# Reading a minibinder interface on a zinc finger protein

A tryptophan, with its broad ring and hydrogen-bonding nitrogen, sits in a loop of our target, a zinc finger protein. Against it lies the first helix of an 80-residue minibinder. Every structure and outcome here comes from prediction, with no binding measured.

Target: MIEAVMAKYFPGWDPPEDDGRTWIPAECPVHGDENPSAGVSYELNSFVCHACGYSGDVYKIIQQEEGVDFAEATQVAETIAGDSGVEIPRSLRRKRRRRISRPARFSPA

Starting binder: QSAIYLYLYMQAMEIAILSFQDPELDMTFDELREKVRRELNEKARRKGVSEKERKEIVSSVVDSFFRNERDMIEWYLYGQ

Computed backbone of the complex, before any changes:
């Protein structure tokens, strides 16, 4: 998911090869150096750049790039995933919002 | 500084995201901050960072992480 999101907003970014490490050194597409000032996590769908402070999971990246709130960012993520042929990992889904609230598990008196 | 700082910031992100995945986890913002501080101090110690330097760098990372990622953290802790 992080690769699809980064490719959407930074098409010139050269994603590092996923070698199974949780955090992989990466160029930062925001300030554009080869310094190991950034890391990407394919496992956690997150990016961190210390040098310029651009950081977050895929939803925060969408929020920053689109100028939307977090709820809207989750909807944009579904569109990006659909367009890219990927699935949203369960680890990124906020709690299922099947209803506004769940009924209590007791009988009325 | 920069290499260890980046490492610890990435570890803070990892700790937080893994915590959000636990549906039974019931933490306030402040409780998560203290969990992250505690775990980052241990990770820095394992990397050979001196106690004096750990106190400075861990506090700096924690302060920055919880300031910079506030909206994300609040969404996962309190969002519907």
């Amino acid at each position: 998911m992080i690769e699809a999101v980064m490719a959407k907003y930074f098409p010139g970014w050269d994603p590092p090869e996923d070698d199974g490490r949780t955090w992989i050194p990466a160029e930062c597409p925001v300030h554009g150096d080869e310094n190991p000032s950034a890391g990407v996590s394919y496992e956690l769908n997150s990016f961190v750049c210390h040098a310029c402070g651009y950081s977050g999971d895929v939803y925060k990246i969408i929020q920053q790039e689109e100028g939307v709130d977090f709820a809207e960012a989750t909807q944009v993520a579904e569109t990006i995933a659909g367009d890219s042929g990927v699935e949203i990992p369960r680890s990124l889904r906020r709690k299922r919002r099947r209803r506004i609230s769940r009924p209590a598990r007791f009988s009325p008196a | 500084q920069s290499a260890i700082y980046l490492y610890l910031y990435m570890q803070a992100m990892e700790i937080a995201i893994l915590s959000f995945q636990d549906p039974e986890l019931d933490m306030t913002f402040d409780e998560l901050r203290e969990k992250v501080r505690r775990e980052l101090n241990e990770k820095a110690r394992r990397k050979g960072v001196s106690e004096k330097e750990r106190k400075e760098i861990v506090s700096s990372v924690v302060d920055s992480f919880f300031r910079n990622e506030r909206d994300m953290i609040e969404w996962y802790l309190y969002g519907q």

Each variant carries replacements in the binder and is compared with the baseline, the best design so far.

## Helix 1 and the tryptophan

Binder Met10 and Met13 both rest on target Trp23, and also on Val48 and Gly56, respectively. Would we regret ordering p.Met10Phe/p.Met13Ile?

Result: Probably; predicted binding is far worse. No reliable pose emerges. A rigid ring and a branched side chain may fit less well than flexible methionines, though either could be responsible.

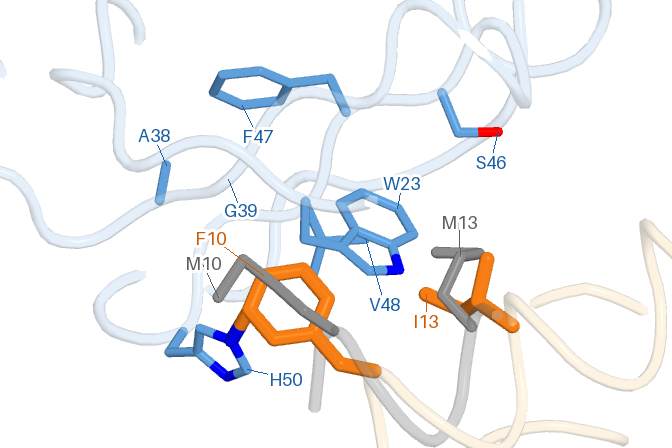
The p.Met10Phe/p.Met13Ile replacements near target Trp23 and Val48, with old side chains gray, new ones orange and target residues blue. In every panel, a dashed line is a polar contact in that particular model; only those that persist from model to model count as bonds in the text.

Binder Tyr9 lies against target Val48, and binder Gln21 against target Ser91. Does p.Tyr9Met/p.Gln21His gain affinity?

Result: No, predicted affinity falls. His21 hydrogen-bonds to Ser91, but Met9 finds no lasting partner. The binder shifts and both original methionines lose their packing on Trp23, probably outweighing the new bond.

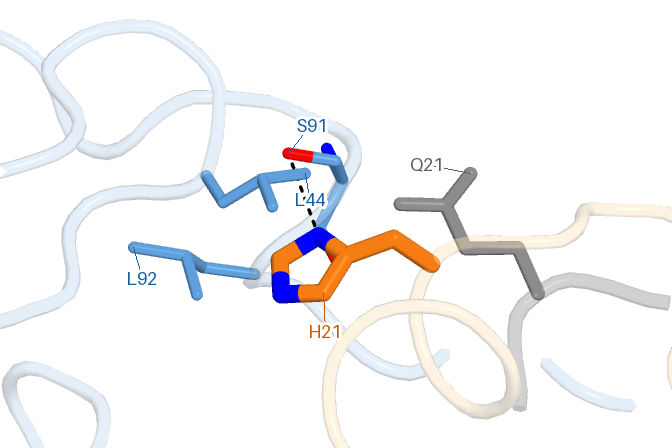
The p.Gln21His replacement beside target Leu44, Ser91 and Leu92.

Binder Leu6 touches target His50, while binder Glu14 hydrogen-bonds to target Trp23 and leans on Leu44. Could p.Leu6His/p.Glu14Met cost some grip?

Result: Yes, the predicted grip loosens greatly. With no trustworthy pose, we can only suspect the loss of leucine's packing, glutamate's hydrogen bond, or both.

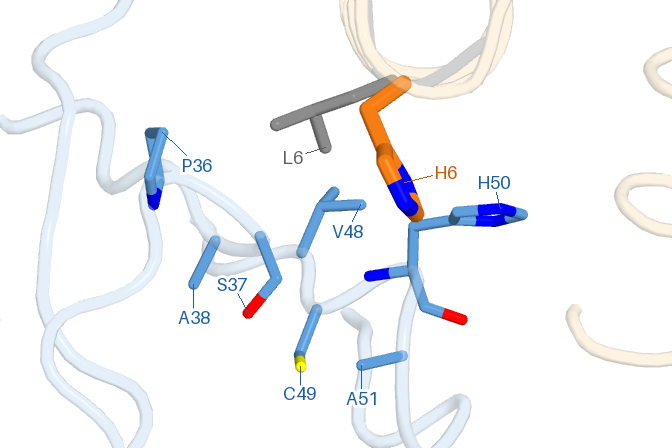
The p.Leu6His replacement, laid onto the baseline pose, near target Ala38, Val48 and His50.

## Around the target's aspartate

Binder Gln21 touches target Ser91, and Met72, in helix 3, lies on target Asp57 and Phe70. How does p.Gln21Ile/p.Met72Trp fare?

Result: It fares better in the prediction and becomes the baseline. Ile21 stays on Ser91, while Trp72 hydrogen-bonds to Asp57 and covers Lys60 and Phe70. The pose shifts, and binder Leu25 gains a backbone hydrogen bond to target Lys95. Tryptophan plausibly suits this mixed polar and greasy patch, though isoleucine may share the credit.

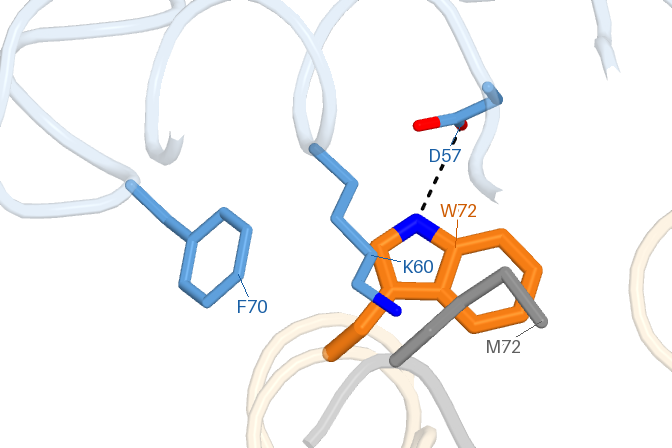
The p.Met72Trp replacement among target Asp57, Lys60 and Phe70.

Binder Ile17 rests on target Leu44; binder Tyr76 hydrogen-bonds to target Asp57 and touches Arg94. Would p.Ile17Lys/p.Tyr76Phe make the complex more or less stable?

Result: Much less stable, as modelled. Lys17 forms a salt bridge with Asp57, and Phe76 settles against target Tyr59, Leu92 and Arg94. But phenylalanine lacks tyrosine's hydroxyl, and the shifted binder also loses the hydrogen bonds from Glu14, Leu25 and Trp72. One salt bridge apparently cannot repay all that.

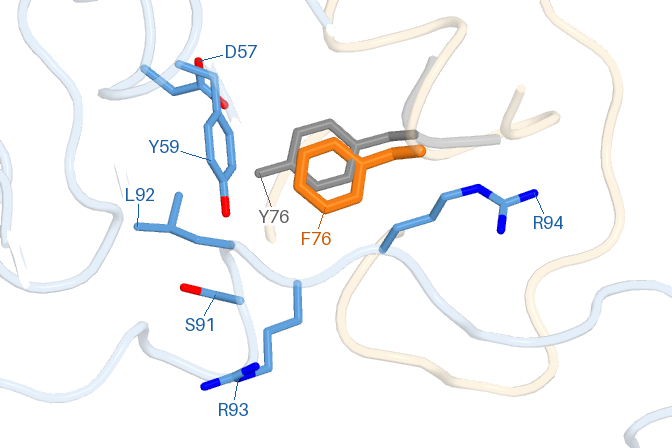
The p.Tyr76Phe replacement near target Asp57, Tyr59, Leu92 and Arg94.

## The binder's loop and the rim

Binder Leu18 grazes target Leu44, and loop residue Asp22 makes a backbone hydrogen bond to target Lys95. Would we regret ordering p.Leu18Arg/p.Asp22His?

Result: Not really; predicted binding is about unchanged, and the baseline stays. Arg18 forms a salt bridge with target Glu43, while His22 and Leu25 let go of Lys95. Gain and loss may cancel.

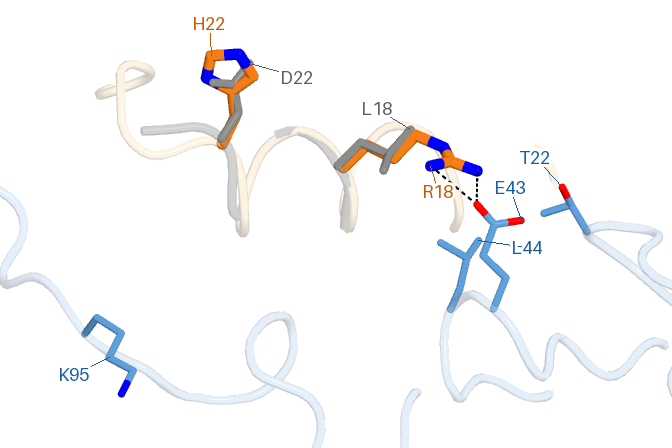
The p.Leu18Arg/p.Asp22His replacements near target Glu43, Leu44 and Lys95.

Besides Leu18's light touch on target Leu44, consider binder Glu69, which hydrogen-bonds to target Ser55 and forms a salt bridge with Lys60. Does p.Leu18Tyr/p.Glu69Lys gain affinity?

Result: No, computed affinity drops. Tyr18 hydrogen-bonds to target Glu43, and Lys69 keeps the bond to Ser55. The pose moves, with binder Asp71 now pairing with Lys60. Placing a positive charge near that lysine is a plausible cost.

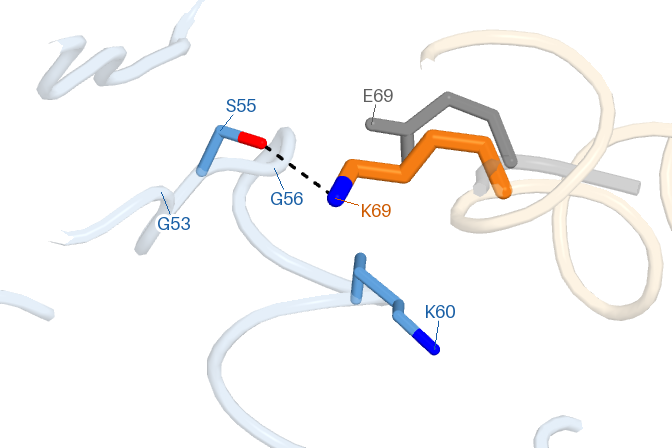
The p.Glu69Lys replacement near target Ser55 and Lys60.

Binder Asp22 holds target Lys95 through a backbone bond, and binder Tyr78 lies on target Ile100. Could p.Asp22Ser/p.Tyr78Lys cost some grip?

Result: Yes, the modelled grip loosens. Neither new residue keeps a partner, and Leu25 again releases Lys95. Lysine may be unwelcome beside this arginine-rich target segment, and here nothing offsets the loop's loss.

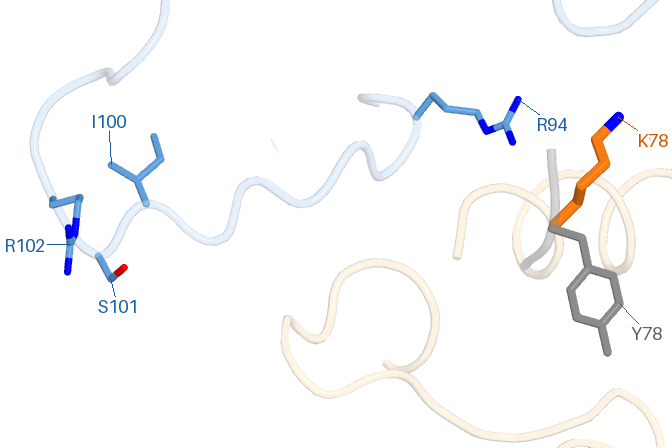
The p.Tyr78Lys replacement near target Arg94, Ile100 and Arg102.

## Helix 1 and its surroundings

Return to binder Met10 and Met13, which cover target Trp23, Val48 and Gly56. How does p.Met10Tyr/p.Met13Val fare?

Result: It is predicted to fare far worse, with no dependable pose. An aromatic ring paired with a branched side chain again seems a poor fit, though we still cannot separate the two.

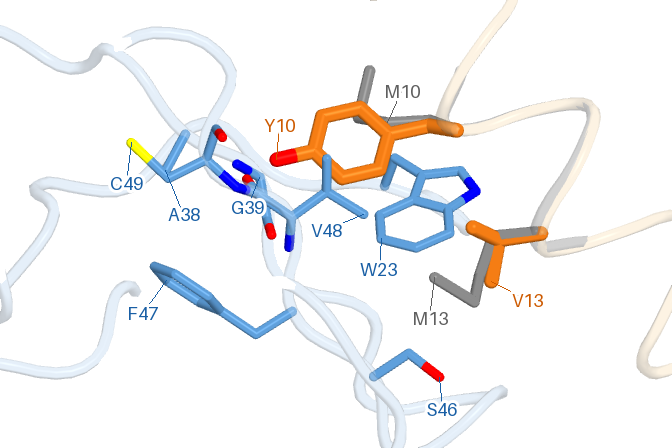
The p.Met10Tyr/p.Met13Val replacements, laid onto the baseline pose, near target Trp23 and Val48.

Binder Tyr5 sits on target His50, and binder Thr28 brushes target Ile100. Would p.Tyr5Phe/p.Thr28Asp make the complex more or less stable?

Result: About equally stable in the model, so the baseline stands. Phe5 keeps the His50 contact and Asp28 makes no regular contact. The hydroxyl and the glancing touch both seem dispensable.

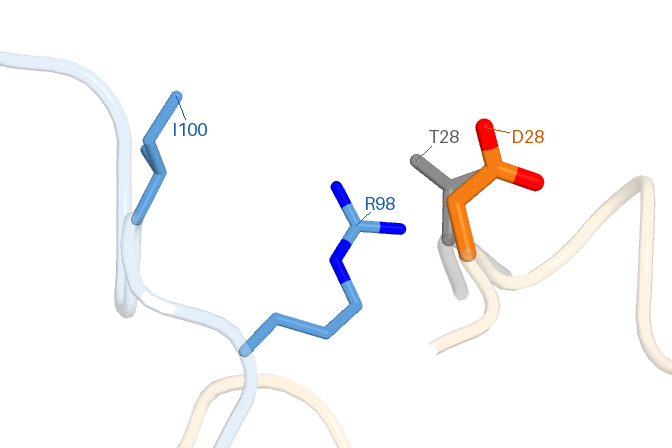
The p.Thr28Asp replacement near target Arg98 and Ile100.

## Polar contacts along helices 1 and 3

Binder Ser64 has no steady partner, while binder Tyr76 touches target Asp57 and Arg94, hydrogen-bonding to the former. Would we regret ordering p.Ser64Asp/p.Tyr76Arg?

Result: No, predicted binding improves, and this becomes the baseline. Arg76 forms a salt bridge with Asp57 and hydrogen-bonds to the backbone of target Ser91 and Arg93. Binder Ile17 and Ile21 gain packing on target Ser91 and Arg90, respectively. Arginine's reach and multiple donors are the likely reason, since Asp64 stays out of contact, but neither replacement is tested alone.

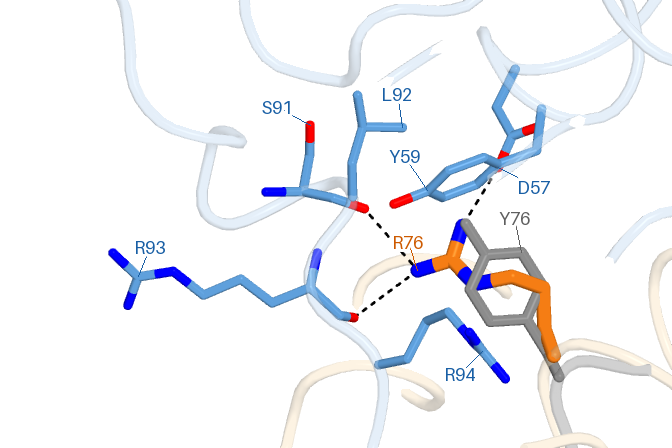
The p.Tyr76Arg replacement among target Asp57, Ser91 and Arg93.

Binder Tyr5 rests on target His50, and binder Glu69 engages target Ser55 and Lys60. Does p.Tyr5Ser/p.Glu69Asn gain affinity?

Result: No, predicted affinity is about unchanged, and we keep the baseline. Ser5 hardly reaches His50, but binder Tyr9 picks up that contact. Asn69 hydrogen-bonds to both Ser55 and Lys60, suggesting that a neutral polar group can stand in for the salt bridge.

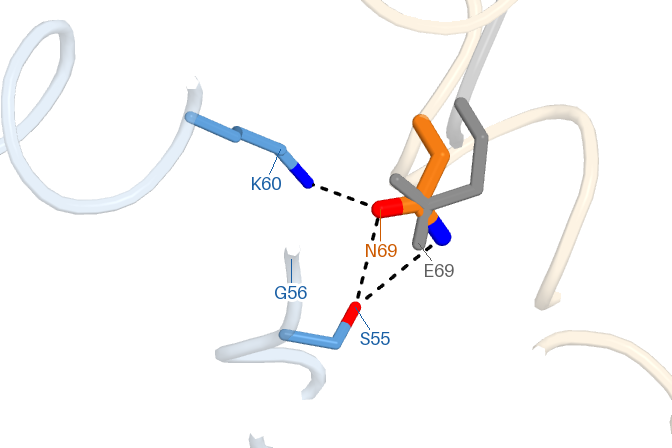
The p.Glu69Asn replacement near target Ser55 and Lys60.

Binder Glu14 hydrogen-bonds to target Trp23 and touches Leu44; Arg45, in the binder's helix 2, has no regular partner. Could p.Glu14Lys/p.Arg45Leu cost some grip?

Result: Yes, the computed grip loosens. Leu45 stays out of contact, while Lys14 lies across target Trp23 and Val48 and hydrogen-bonds to His50. The binder slides, losing Met10's backbone bond to Trp23 and the packing of Tyr5 and Tyr9. Lysine cannot accept tryptophan's hydrogen bond, which may explain the slide.

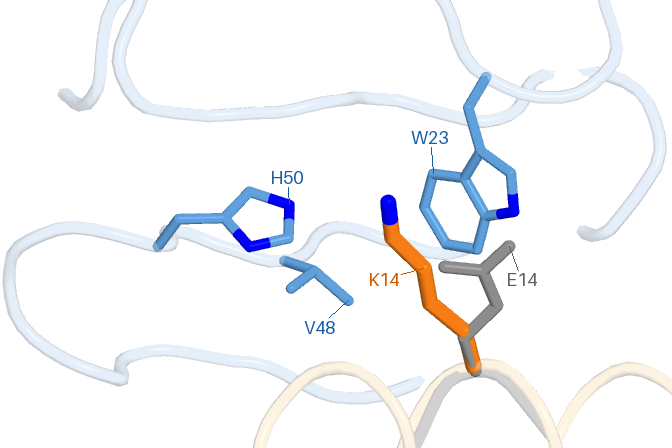
The p.Glu14Lys replacement near target Trp23, Val48 and His50, with the old binder laid onto the new pose.

Now combine changes at binder Glu14, partner of target Trp23, and Glu69, partner of target Ser55 and Lys60. How does p.Glu14Lys/p.Glu69Asn fare?

Result: It fares worse in the prediction. Asn69 bonds only to Lys60, and Lys14 takes the same contacts with a similar slide. Seeing this with two different companions points to Lys14 as the cause.

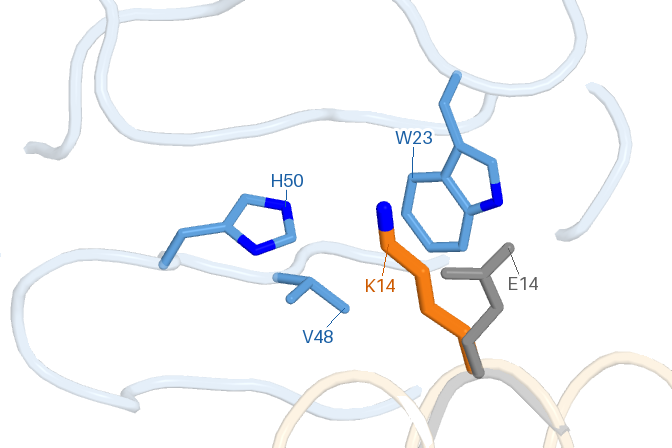
The p.Glu14Lys replacement beside target Trp23, Val48 and His50, the old binder again laid onto the new pose.

## The binder's outer helical ends

Binder Trp72 hydrogen-bonds to target Asp57 and covers Lys60 and Phe70; binder Tyr78 now lies on target Arg102. Would p.Trp72Leu/p.Tyr78Phe make the complex more or less stable?

Result: Far less stable, by prediction. Leu72 touches the same residues but cannot donate the hydrogen bond, and Phe78 loses Arg102. Both replacements remove a polar group from the side chain, and either could matter.

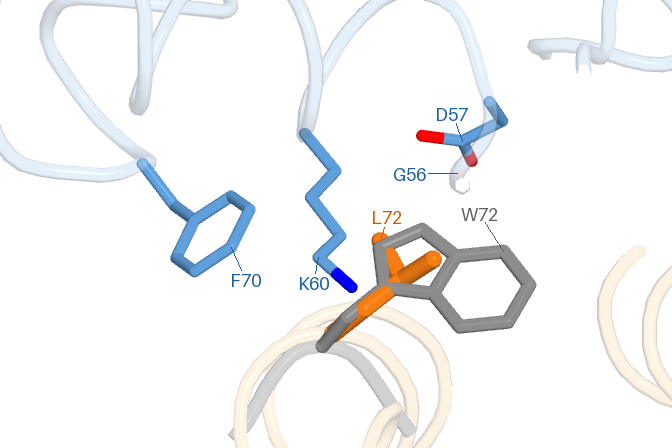
The p.Trp72Leu replacement among target Asp57, Lys60 and Phe70.

Binder Ser2 skims target His50, while binder Leu6 fits against target Ala38 and His50. Would we regret ordering p.Ser2Gln/p.Leu6Ser?

Result: Probably; predicted binding gets worse. Gln2 has no lasting contact, and Ser6 keeps His50 but loses Ala38. This spot seems to prefer leucine's nonpolar bulk.

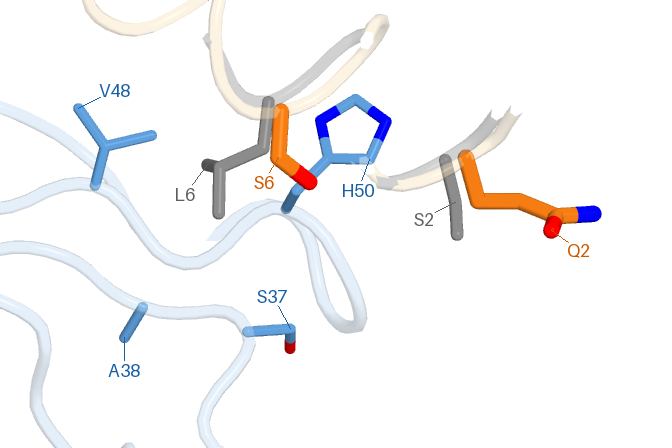
The p.Ser2Gln/p.Leu6Ser replacements near target Ala38 and His50.

## The whole interface

The best design carries p.Gln21Ile/p.Ser64Asp/p.Met72Trp/p.Tyr76Arg. It is predicted to bind far better than the start, with a confidently modelled interface.

Final binder: QSAIYLYLYMQAMEIAILSFIDPELDMTFDELREKVRRELNEKARRKGVSEKERKEIVSSVVDDFFRNERDWIEWRLYGQ

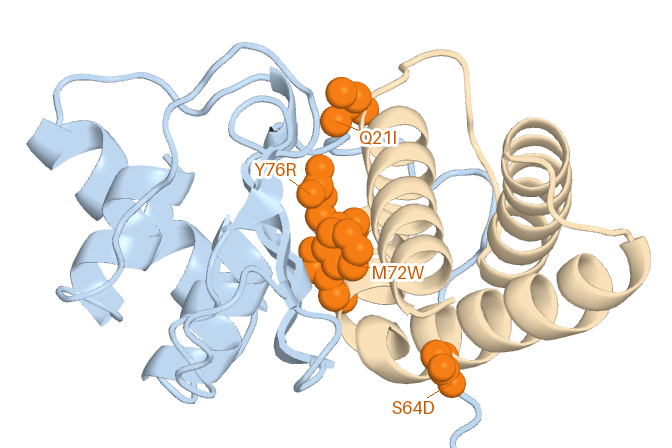
The final complex, with the target pale blue, the binder pale orange and side chains that differ from the start as orange spheres.

So what does this target want? Bearing in mind that every replacement came in a pair, the predictions favor two anchors. Around target Trp23, Val48 and His50, they favor the binder's Leu6, Tyr9, flexible Met10 and Met13, and a hydrogen-bond acceptor at Glu14. Around target Asp57, they favor large donors, Trp72 and Arg76, supported by Ile17 and Ile21 near target Ser91 and by Tyr78 near the target's tail.

Binder position 69 accepts glutamate or asparagine, and positions 5 and 28 appear tolerant. The predictions discourage lysine at 14, 17, 69 or 78, ring-and-branch pairs at 10 and 13, and purely nonpolar side chains facing Asp57.